# Nanobody edits against bacterial DNA polymerase III subunit epsilon

Target, DNA polymerase III subunit epsilon: MIDTYVAIDLETTGTNPAEDRIIEVGAAKVECGRVVSTFSTFVNPQISISPRITSLTGITDEDVAGAPVIADIIADMIAYTKDVPILGHNVIFDYSFIKKAAANSKLEYAKEGIDTLKIAQRILPDVPHKNLPALCEHFKIDPGKSHRALDDAISASKLYYALYAVNPEDEMFNKAMVLNYSVKKDSPITPAQKKYLTALAQYHNVAVTVPIDSMTKSQASRMIDGIIGQYGRIPVY

Starting nanobody, numbered sequentially rather than by an antibody scheme: QVQLQESGGGLVQPGGSLRLSCAASGTTLSRKKMGWYRQAPGKERELVASIFRSGLPIYAESVEGRFTISRDNVKNTLYLQMNSLKPEDTAMYYCRDEDTDSWGQGTQVTVSS

Modelled complex:
Amino acid sequence: MIDTYVAIDLETTGTNPAEDRIIEVGAAKVECGRVVSTFSTFVNPQISISPRITSLTGITDEDVAGAPVIADIIADMIAYTKDVPILGHNVIFDYSFIKKAAANSKLEYAKEGIDTLKIAQRILPDVPHKNLPALCEHFKIDPGKSHRALDDAISASKLYYALYAVNPEDEMFNKAMVLNYSVKKDSPITPAQKKYLTALAQYHNVAVTVPIDSMTKSQASRMIDGIIGQYGRIPVY
Amino acid sequence: QVQLQESGGGLVQPGGSLRLSCAASGTTLSRKKMGWYRQAPGKERELVASIFRSGLPIYAESVEGRFTISRDNVKNTLYLQMNSLKPEDTAMYYCRDEDTDSWGQGTQVTVSS
């Protein structure tokens, strides 16, 4: 089995690496099956954390206000994972956020991963719930404080060995898989979005503080959705 | 030439605290990955804590929650605050400049009942 890796978990403001941001990083370096060091920090996302995310993670605006921004630490995060695969429960999620952050800082990031969710799907086809808390309960693994990044990273590492104990002959334990995420460049705002956002802002008398012509598709979509959510749609007959 | 000088070691009872200092010359700590390592008799030297250029710390699992690494860029000094000390923390403690692989002479920490 591969027994030298970095277990990693992120807490984020949402599930879309193109739009959402990292708010906590937890990592544990494992050498020869033993945790040898840990890495843990809050990250200031520079946007408000929604009440829904605070309910899920326990992380508040106050927790992250004094924390570093992702641009200040991304190089160190990359260096911490150097020369070994990363491990996580649905690790493509964490990889995608890190790769997006790396690209935003003009840094390369390419990794192989060990995905405990994929291993569990192969080894435990008859277990109905394969989220990390459910599998920790199944194997009687103490999850620590669930939805805290370091505790979840360590739990994924423990789950890896519990899955190995179920079927140690499976070749999946001898290989890490190439992780693929294409960082999309945001396209410029489209003529249709410009027209709609302009009309929406004028109808509701909302000031747009970012020059509309300089927006990306994603920025325009978010602003359109925000105005609609707060003020409603323009009536169409 | 990088020179590192540790101080602050000594004898302490279990549950006690010590603060180690590492004074640096020939380098600026604010731009470097720095670390504390320890070596107990008959054992290999092991990581205790590191601090990245960003100020982000890394801790050995065995000291997580008990030890705090920090640096003072004005004094050009690296610190290790050690709380809740245990007999297994007994070792020679070394400061390391991770970028140049330069080591200090070490300071002895002894935790005895």

All structures are computed, and whether an edit strengthens, weakens or maintains binding is likewise predicted rather than measured.

## 1. S54H/P57L

Both edits lie in the binder's CDR2 loop, where Ser54 hydrogen-bonds to target Asp76 and Pro57 grazes target Thr38 and Phe39. The mutant ranks lower than the starting design, which remains the incumbent. It has no reliable binding pose, and the loss cannot be assigned to either edit.

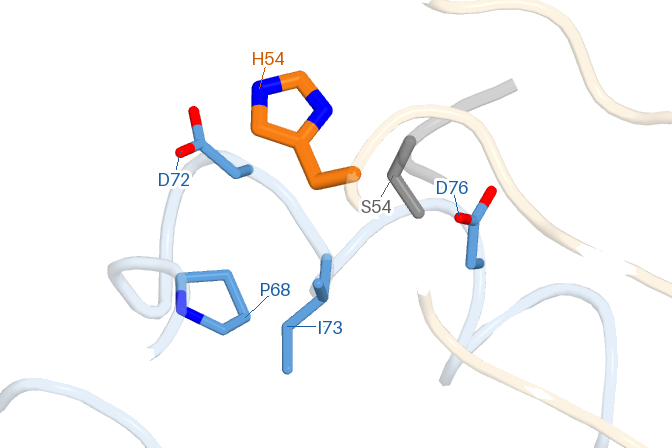
S54H near target Asp72, Ile73 and Asp76, with the old side chain gray, the new one orange and target residues blue. Dashes in these pictures mark polar contacts in a single prediction; the text goes by what most predictions agree on, which may be fewer bonds.

## 2. R53K/S54I

Lysine replaces binder Arg53, which only brushes target Asp76, and isoleucine replaces the hydrogen-bonding Ser54. The pair is predicted to be strongly deleterious. No dependable pose emerges, although placing a branched hydrocarbon beside a carboxylate is one plausible cost.

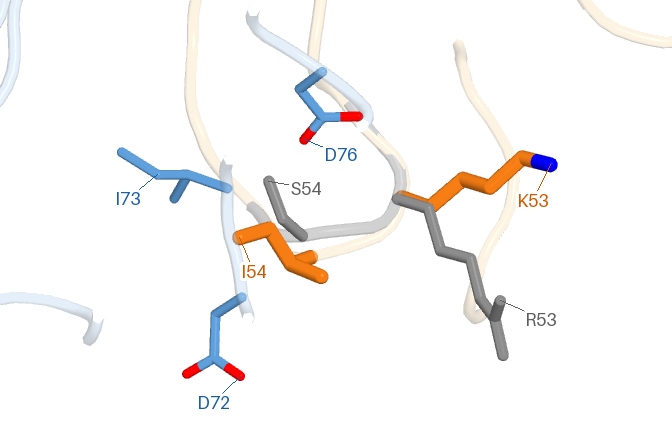
R53K/S54I beside target Asp72, Ile73 and Asp76.

## 3. S54R

Binder Ser54, bonded to Asp76 on a target helix, now becomes arginine. This edit is predicted to stabilize the complex, and the mutant becomes the incumbent.

Arg54 lies against Asp76, and both it and binder Gly55 form backbone hydrogen bonds to that residue. Binder Phe52 gains packing against target Ala79 and Tyr80, while binder Leu56 loses target Thr41. A long, positive side chain may suit this acidic spot and help the loop settle against the helix.

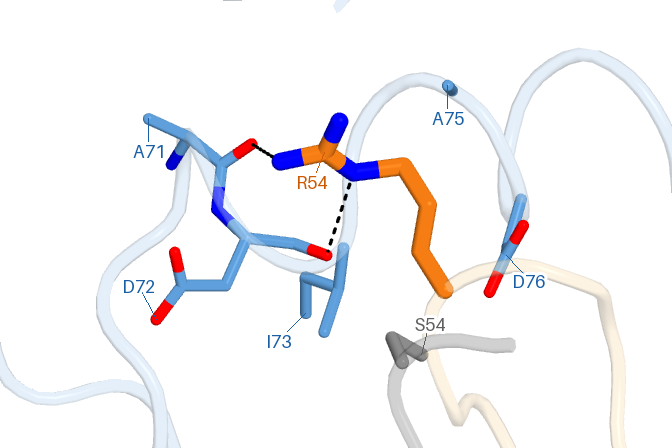
S54R with target Asp72, Ala75 and Asp76.

## 4. P57L

Binder Pro57, in marginal contact with target Phe39, changes to leucine on its own. The result is a large predicted loss, with no well-defined pose. Because proline contributes so little contact, its value probably lies in restricting the CDR2 backbone, which could also account for the first mutant's result.

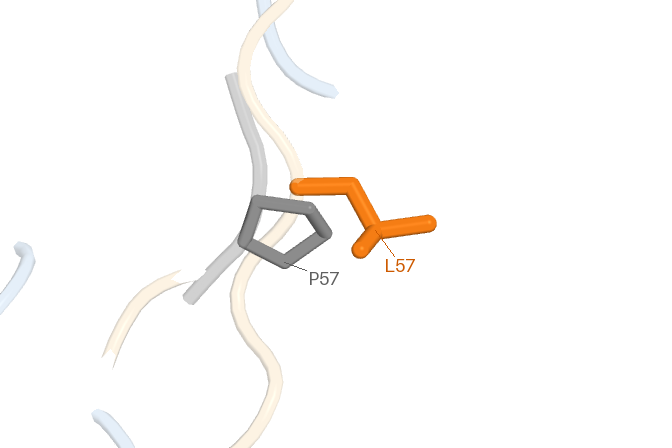
P57L, with no target residue near enough to be drawn.

## 5. F52Y/I58V

In CDR2, Phe52 rests on target Asp76, Ala79 and Tyr80, and Ile58 on target Phe39 and Tyr80. The edits add a hydroxyl to the first and trim a methyl group from the second. The mutant scores far above the incumbent and replaces it.

Tyr52 and Val58 keep the same partners, and binder framework residue Glu64 loses a contact with target Leu150. These contacts do not explain the gain. A finer steric fit is possible, but neither edit can be credited separately.

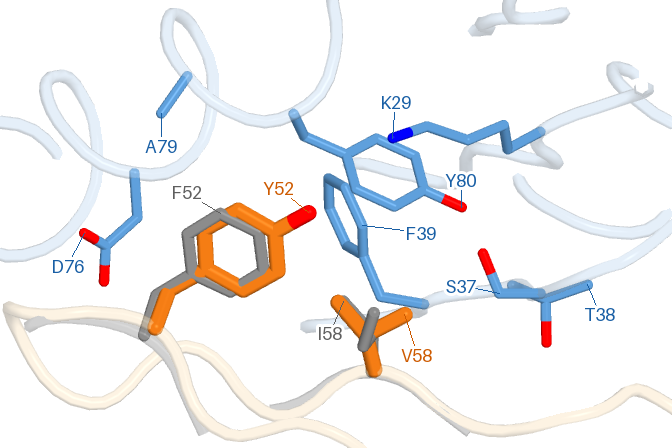
F52Y/I58V among target Phe39, Asp76, Ala79 and Tyr80.

## 6. G55Y/V58F

Aromatic rings replace binder Gly55, whose backbone bonds to target Asp76, and binder Val58, which touches target Phe39 and Tyr80. The combination is predicted to destabilize the complex severely, and the binder cannot be placed with confidence. Either ring could crowd the interface, and the loop may need glycine's conformational freedom.

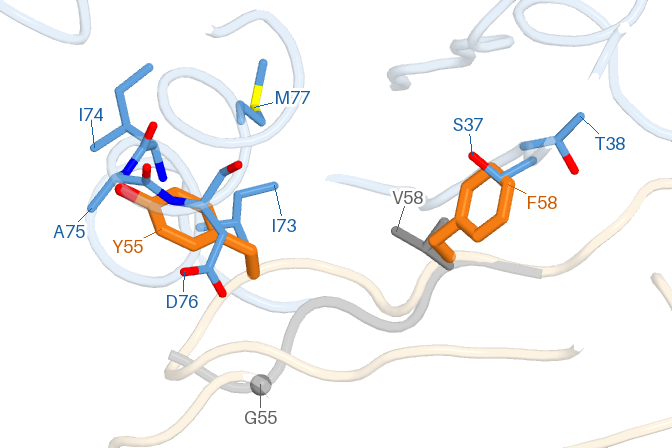
G55Y/V58F laid onto the incumbent's pose, near target Ser37, Thr38 and Asp76.

## 7. Y52E/V58I

Binder Tyr52, seated on target Asp76, Ala79 and Tyr80, becomes glutamate, while binder Val58, against target Phe39 and Tyr80, reverts to isoleucine. This mutant ranks far lower and lacks a credible pose. Glutamate would remove aromatic packing and bring negative charge near Asp76, though the reversion may also contribute.

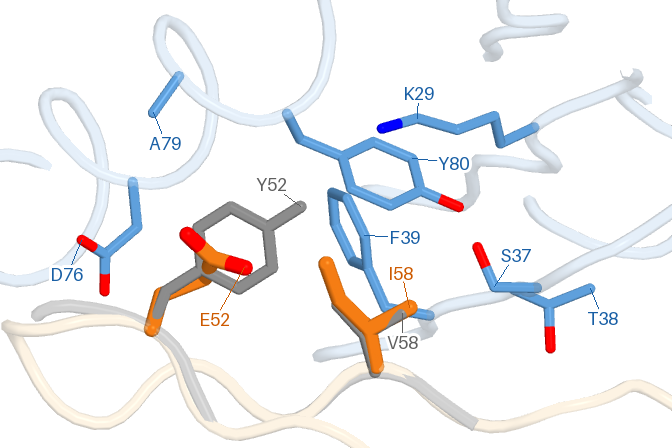
Y52E/V58I superimposed on the incumbent's pose, with target Phe39, Asp76, Ala79 and Tyr80.

## 8. Y52H/L56I

Histidine replaces binder Tyr52 against the target helix. Isoleucine replaces CDR2 residue Leu56, which contacts target Phe39 and Asp76 and forms a backbone hydrogen bond to the latter. The predicted loss is large, and the new contacts are uncertain. A smaller, more polar ring and branching next to the backbone could each disturb packing.

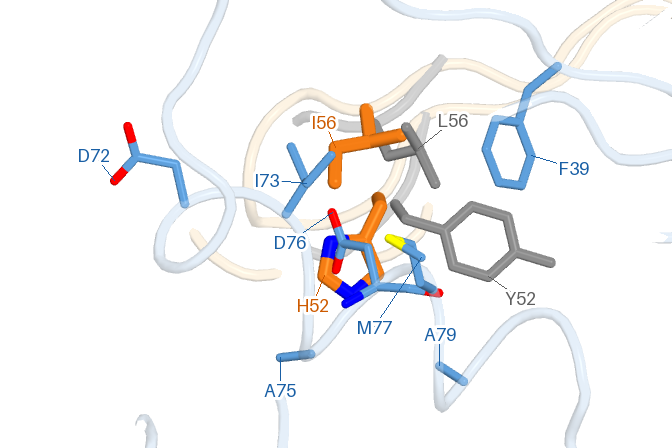
Y52H/L56I laid onto the incumbent's pose, beside target Phe39, Asp76 and Ala79.

## 9. Y52F/R54P

Binder Tyr52 returns to phenylalanine, and binder Arg54 becomes proline. Both old residues lean on target Asp76, with Arg54 adding a backbone hydrogen bond. The mutant scores far below the incumbent and yields no trustworthy pose. Proline has neither a backbone NH nor a positive charge, so it may undermine the hold on Asp76, but its effect is not isolated.

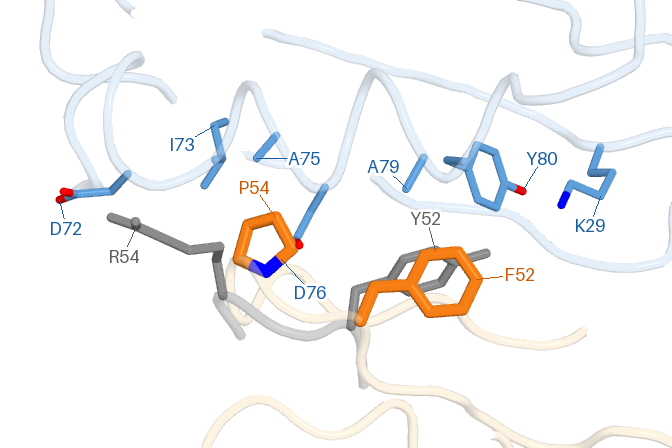
Y52F/R54P placed in the incumbent's pose, with target Asp72, Asp76 and Tyr80.

## 10. L56I/Y59N

Binder Leu56, on target Phe39 and Asp76, again becomes isoleucine. Asparagine replaces CDR2 residue Tyr59, whose backbone hydrogen-bonds to that of Thr38 in a target strand. Together the edits are predicted to be highly deleterious, leaving the pose unresolved. Asparagine could in principle keep the backbone bond, so altered packing or local conformation may be responsible.

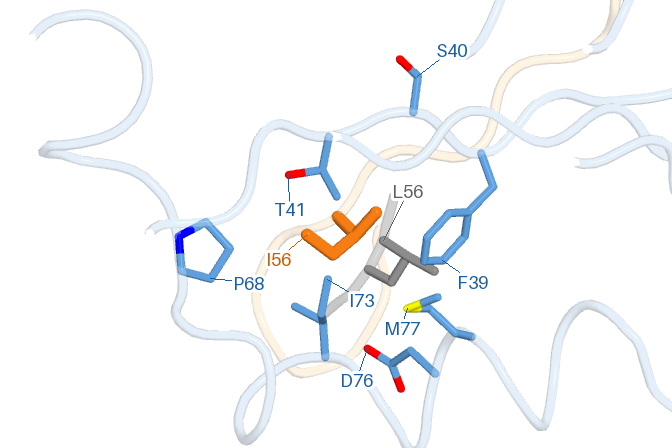
L56I near target Phe39, Thr41, Ile73 and Asp76.

## 11. Y52W/R54K

Two binder residues touching target Asp76 change within their chemical classes, Tyr52 to tryptophan and Arg54 to lysine. The mutant ranks much lower. Without a reliable pose, it is unclear whether the larger ring fits poorly, lysine substitutes poorly for arginine, or both.

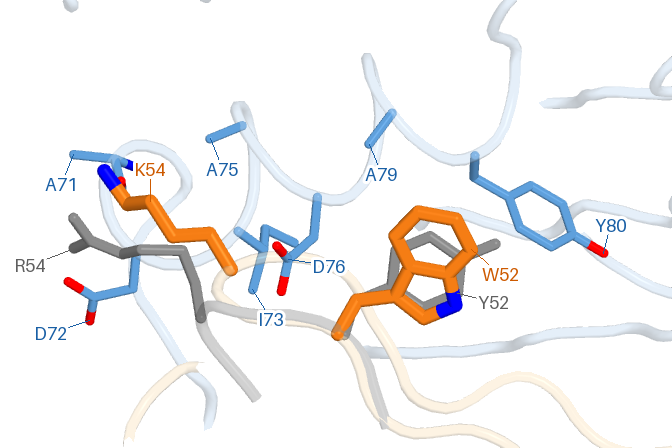
Y52W/R54K overlaid on the incumbent's pose, near target Asp72, Asp76, Ala79 and Tyr80.

## 12. Y52F/V58P

Binder Tyr52 and Val58, which share target Tyr80 as a partner, become phenylalanine and proline. A large predicted loss follows, with no settled pose. Proline may distort the backbone just before the bond between binder Tyr59 and target Thr38, although removing the hydroxyl at 52 could matter too.

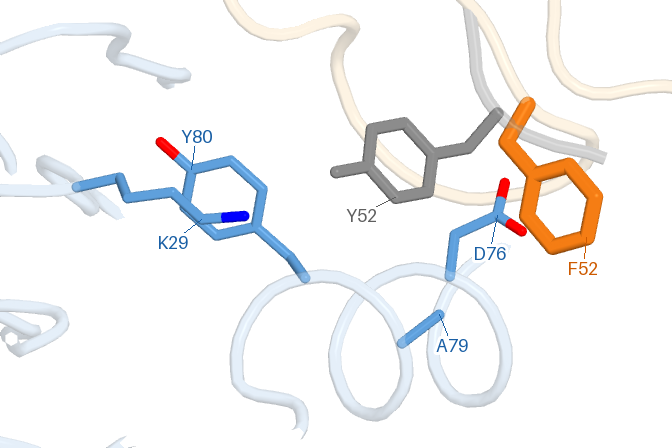
Y52F laid onto the incumbent's pose, with target Lys29, Asp76, Ala79 and Tyr80.

## 13. L29V/R53P

Valine replaces binder Leu29, a CDR1 residue without persistent target contact. Proline replaces binder Arg53, which in the incumbent makes a backbone hydrogen bond to target Asp76. The pair is predicted to be beneficial, and this mutant becomes the incumbent.

Val29 likewise has no stable contact, Pro53 only grazes Asp76, and binder Glu64 loses a hydrogen bond to target His147. The contacts therefore do not account for the gain. Proline might preorganize CDR2, or valine might adjust the nanobody's internal packing.

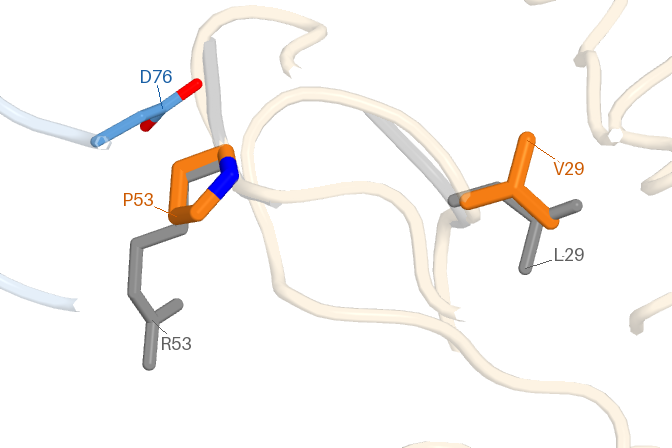
L29V/R53P, shown with target Asp76.

## 14. L56F

Phenylalanine replaces binder Leu56, which still sits against target Phe39 and Asp76 and bonds to the latter through its backbone. The mutant scores below the incumbent.

Phe56 keeps those interactions and adds target Thr41 and Ile73, while binder Val58 reaches target Thr38. However, binder Lys33 now approaches target Lys29. Repulsion between the lysines, or an awkward fit of the ring, may outweigh the extra packing.

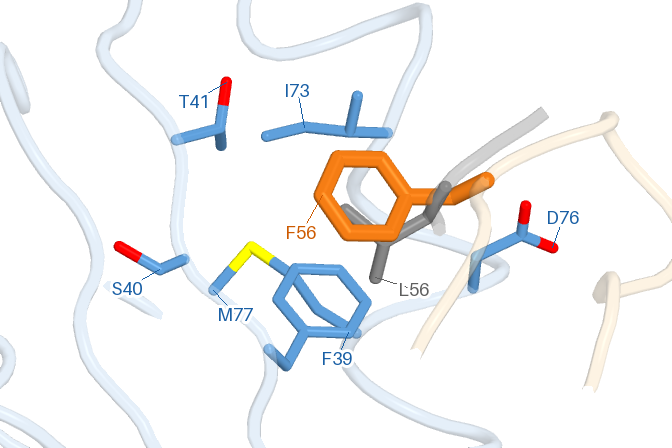
L56F among target Phe39, Thr41, Ile73 and Asp76.

## 15. L56I

Binder Leu56, against target Phe39 and Asp76, changes to isoleucine with no accompanying edit. This is predicted to destabilize the complex greatly. Ile56 retains leucine's interactions and adds target Ile73, so lost contacts are not the explanation. Branching at the beta carbon may strain the loop, and could have contributed to the losses in mutants 8 and 10.

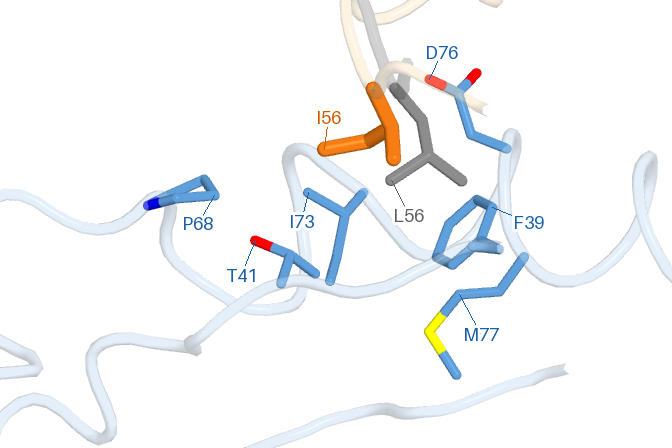
L56I beside target Phe39, Ile73 and Asp76.

## 16. L56Y

Tyrosine takes the place of binder Leu56 next to target Phe39 and Asp76. The mutant ranks far lower, and no convincing pose is found. Since phenylalanine retains a pose, the additional hydroxyl may be hard to accommodate or solvate at this site.

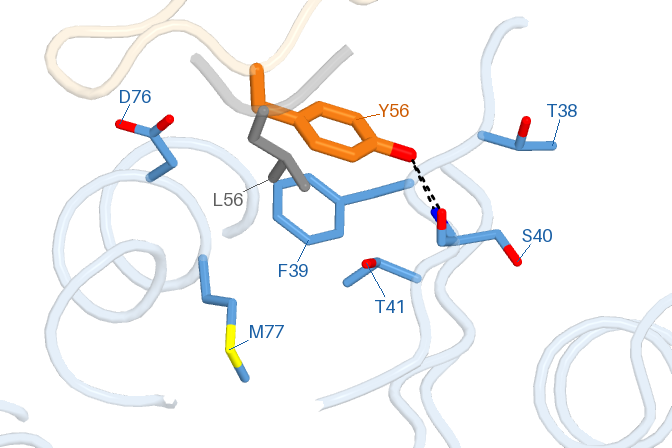
L56Y near target Phe39, Thr41, Asp76 and Met77.

## 17. L56F/Y59R

Phenylalanine again replaces binder Leu56 on target Phe39 and Asp76, while arginine replaces binder Tyr59, the backbone partner of target Thr38. The outcome is a predicted loss, and the incumbent stands.

Arg59 preserves the backbone bond, and Phe56 keeps leucine's interactions while adding target Thr41. Binder Lys33 again nears target Lys29, and binder framework residue Glu61 loses its packing against target Val35. The resemblance to L56F alone suggests that the ring's cost persists and arginine does not offset it.

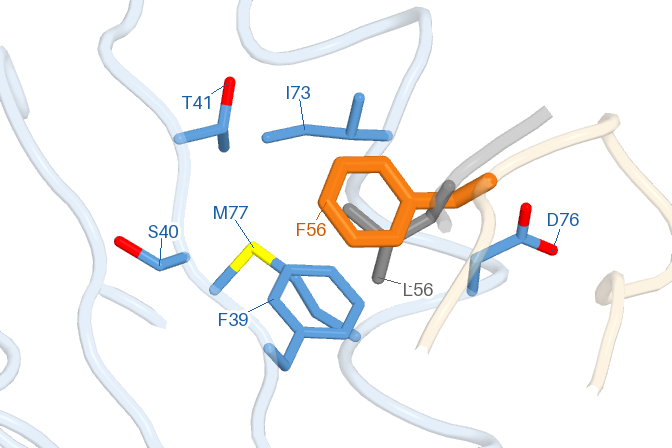
L56F with target Phe39, Thr41 and Asp76.

## The final design and what the predictions favor

The best design is mutant 13, which carries L29V/F52Y/R53P/S54R/I58V and ranks far higher than the start, with a confidently predicted interface.

Final sequence: QVQLQESGGGLVQPGGSLRLSCAASGTTVSRKKMGWYRQAPGKERELVASIYPRGLPVYAESVEGRFTISRDNVKNTLYLQMNSLKPEDTAMYYCRDEDTDSWGQGTQVTVSS

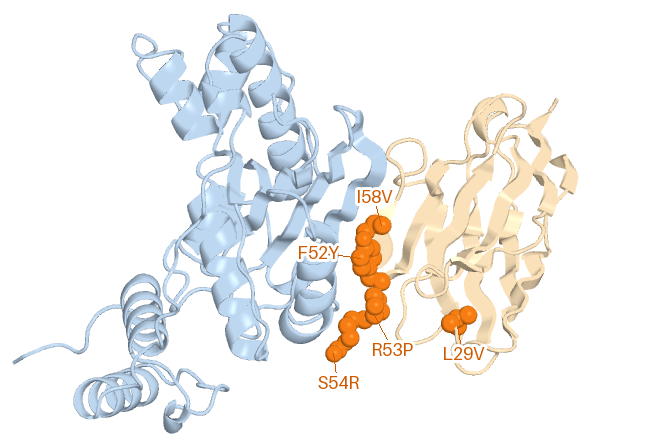
The final complex, with the target pale blue, the binder pale orange and side chains that differ from the start as orange spheres.

The predictions favor a binder whose CDR2 bridges the target's Asp76 helix and Thr38–Phe39 strand. Binder Arg54, Gly55 and Leu56 gather backbone hydrogen bonds around Asp76, and arginine at 54 is the only edit shown to give a predicted gain by itself. Binder Tyr52 covers target Asp76, Ala79 and Tyr80, while the compact, hydrophobic Val58 meets target Phe39 and Tyr80; these two are favored as a pair. Leucine is preferred at 56 over its isomer and both aromatic replacements tried. At the edge, binder Tyr59 pairs with the backbone of target Thr38, and binder Glu61 rests on target Val35.

Loop shape appears to matter alongside contact, so the predictions favor retaining binder Pro57, and Pro53 together with Val29. They disfavor beta branching or aromatic bulk at 56, even where contacts increase. On the weaker evidence of paired edits, they also discourage glutamate, histidine or tryptophan at 52, large rings at 55 and 58, and proline at 54 or 58.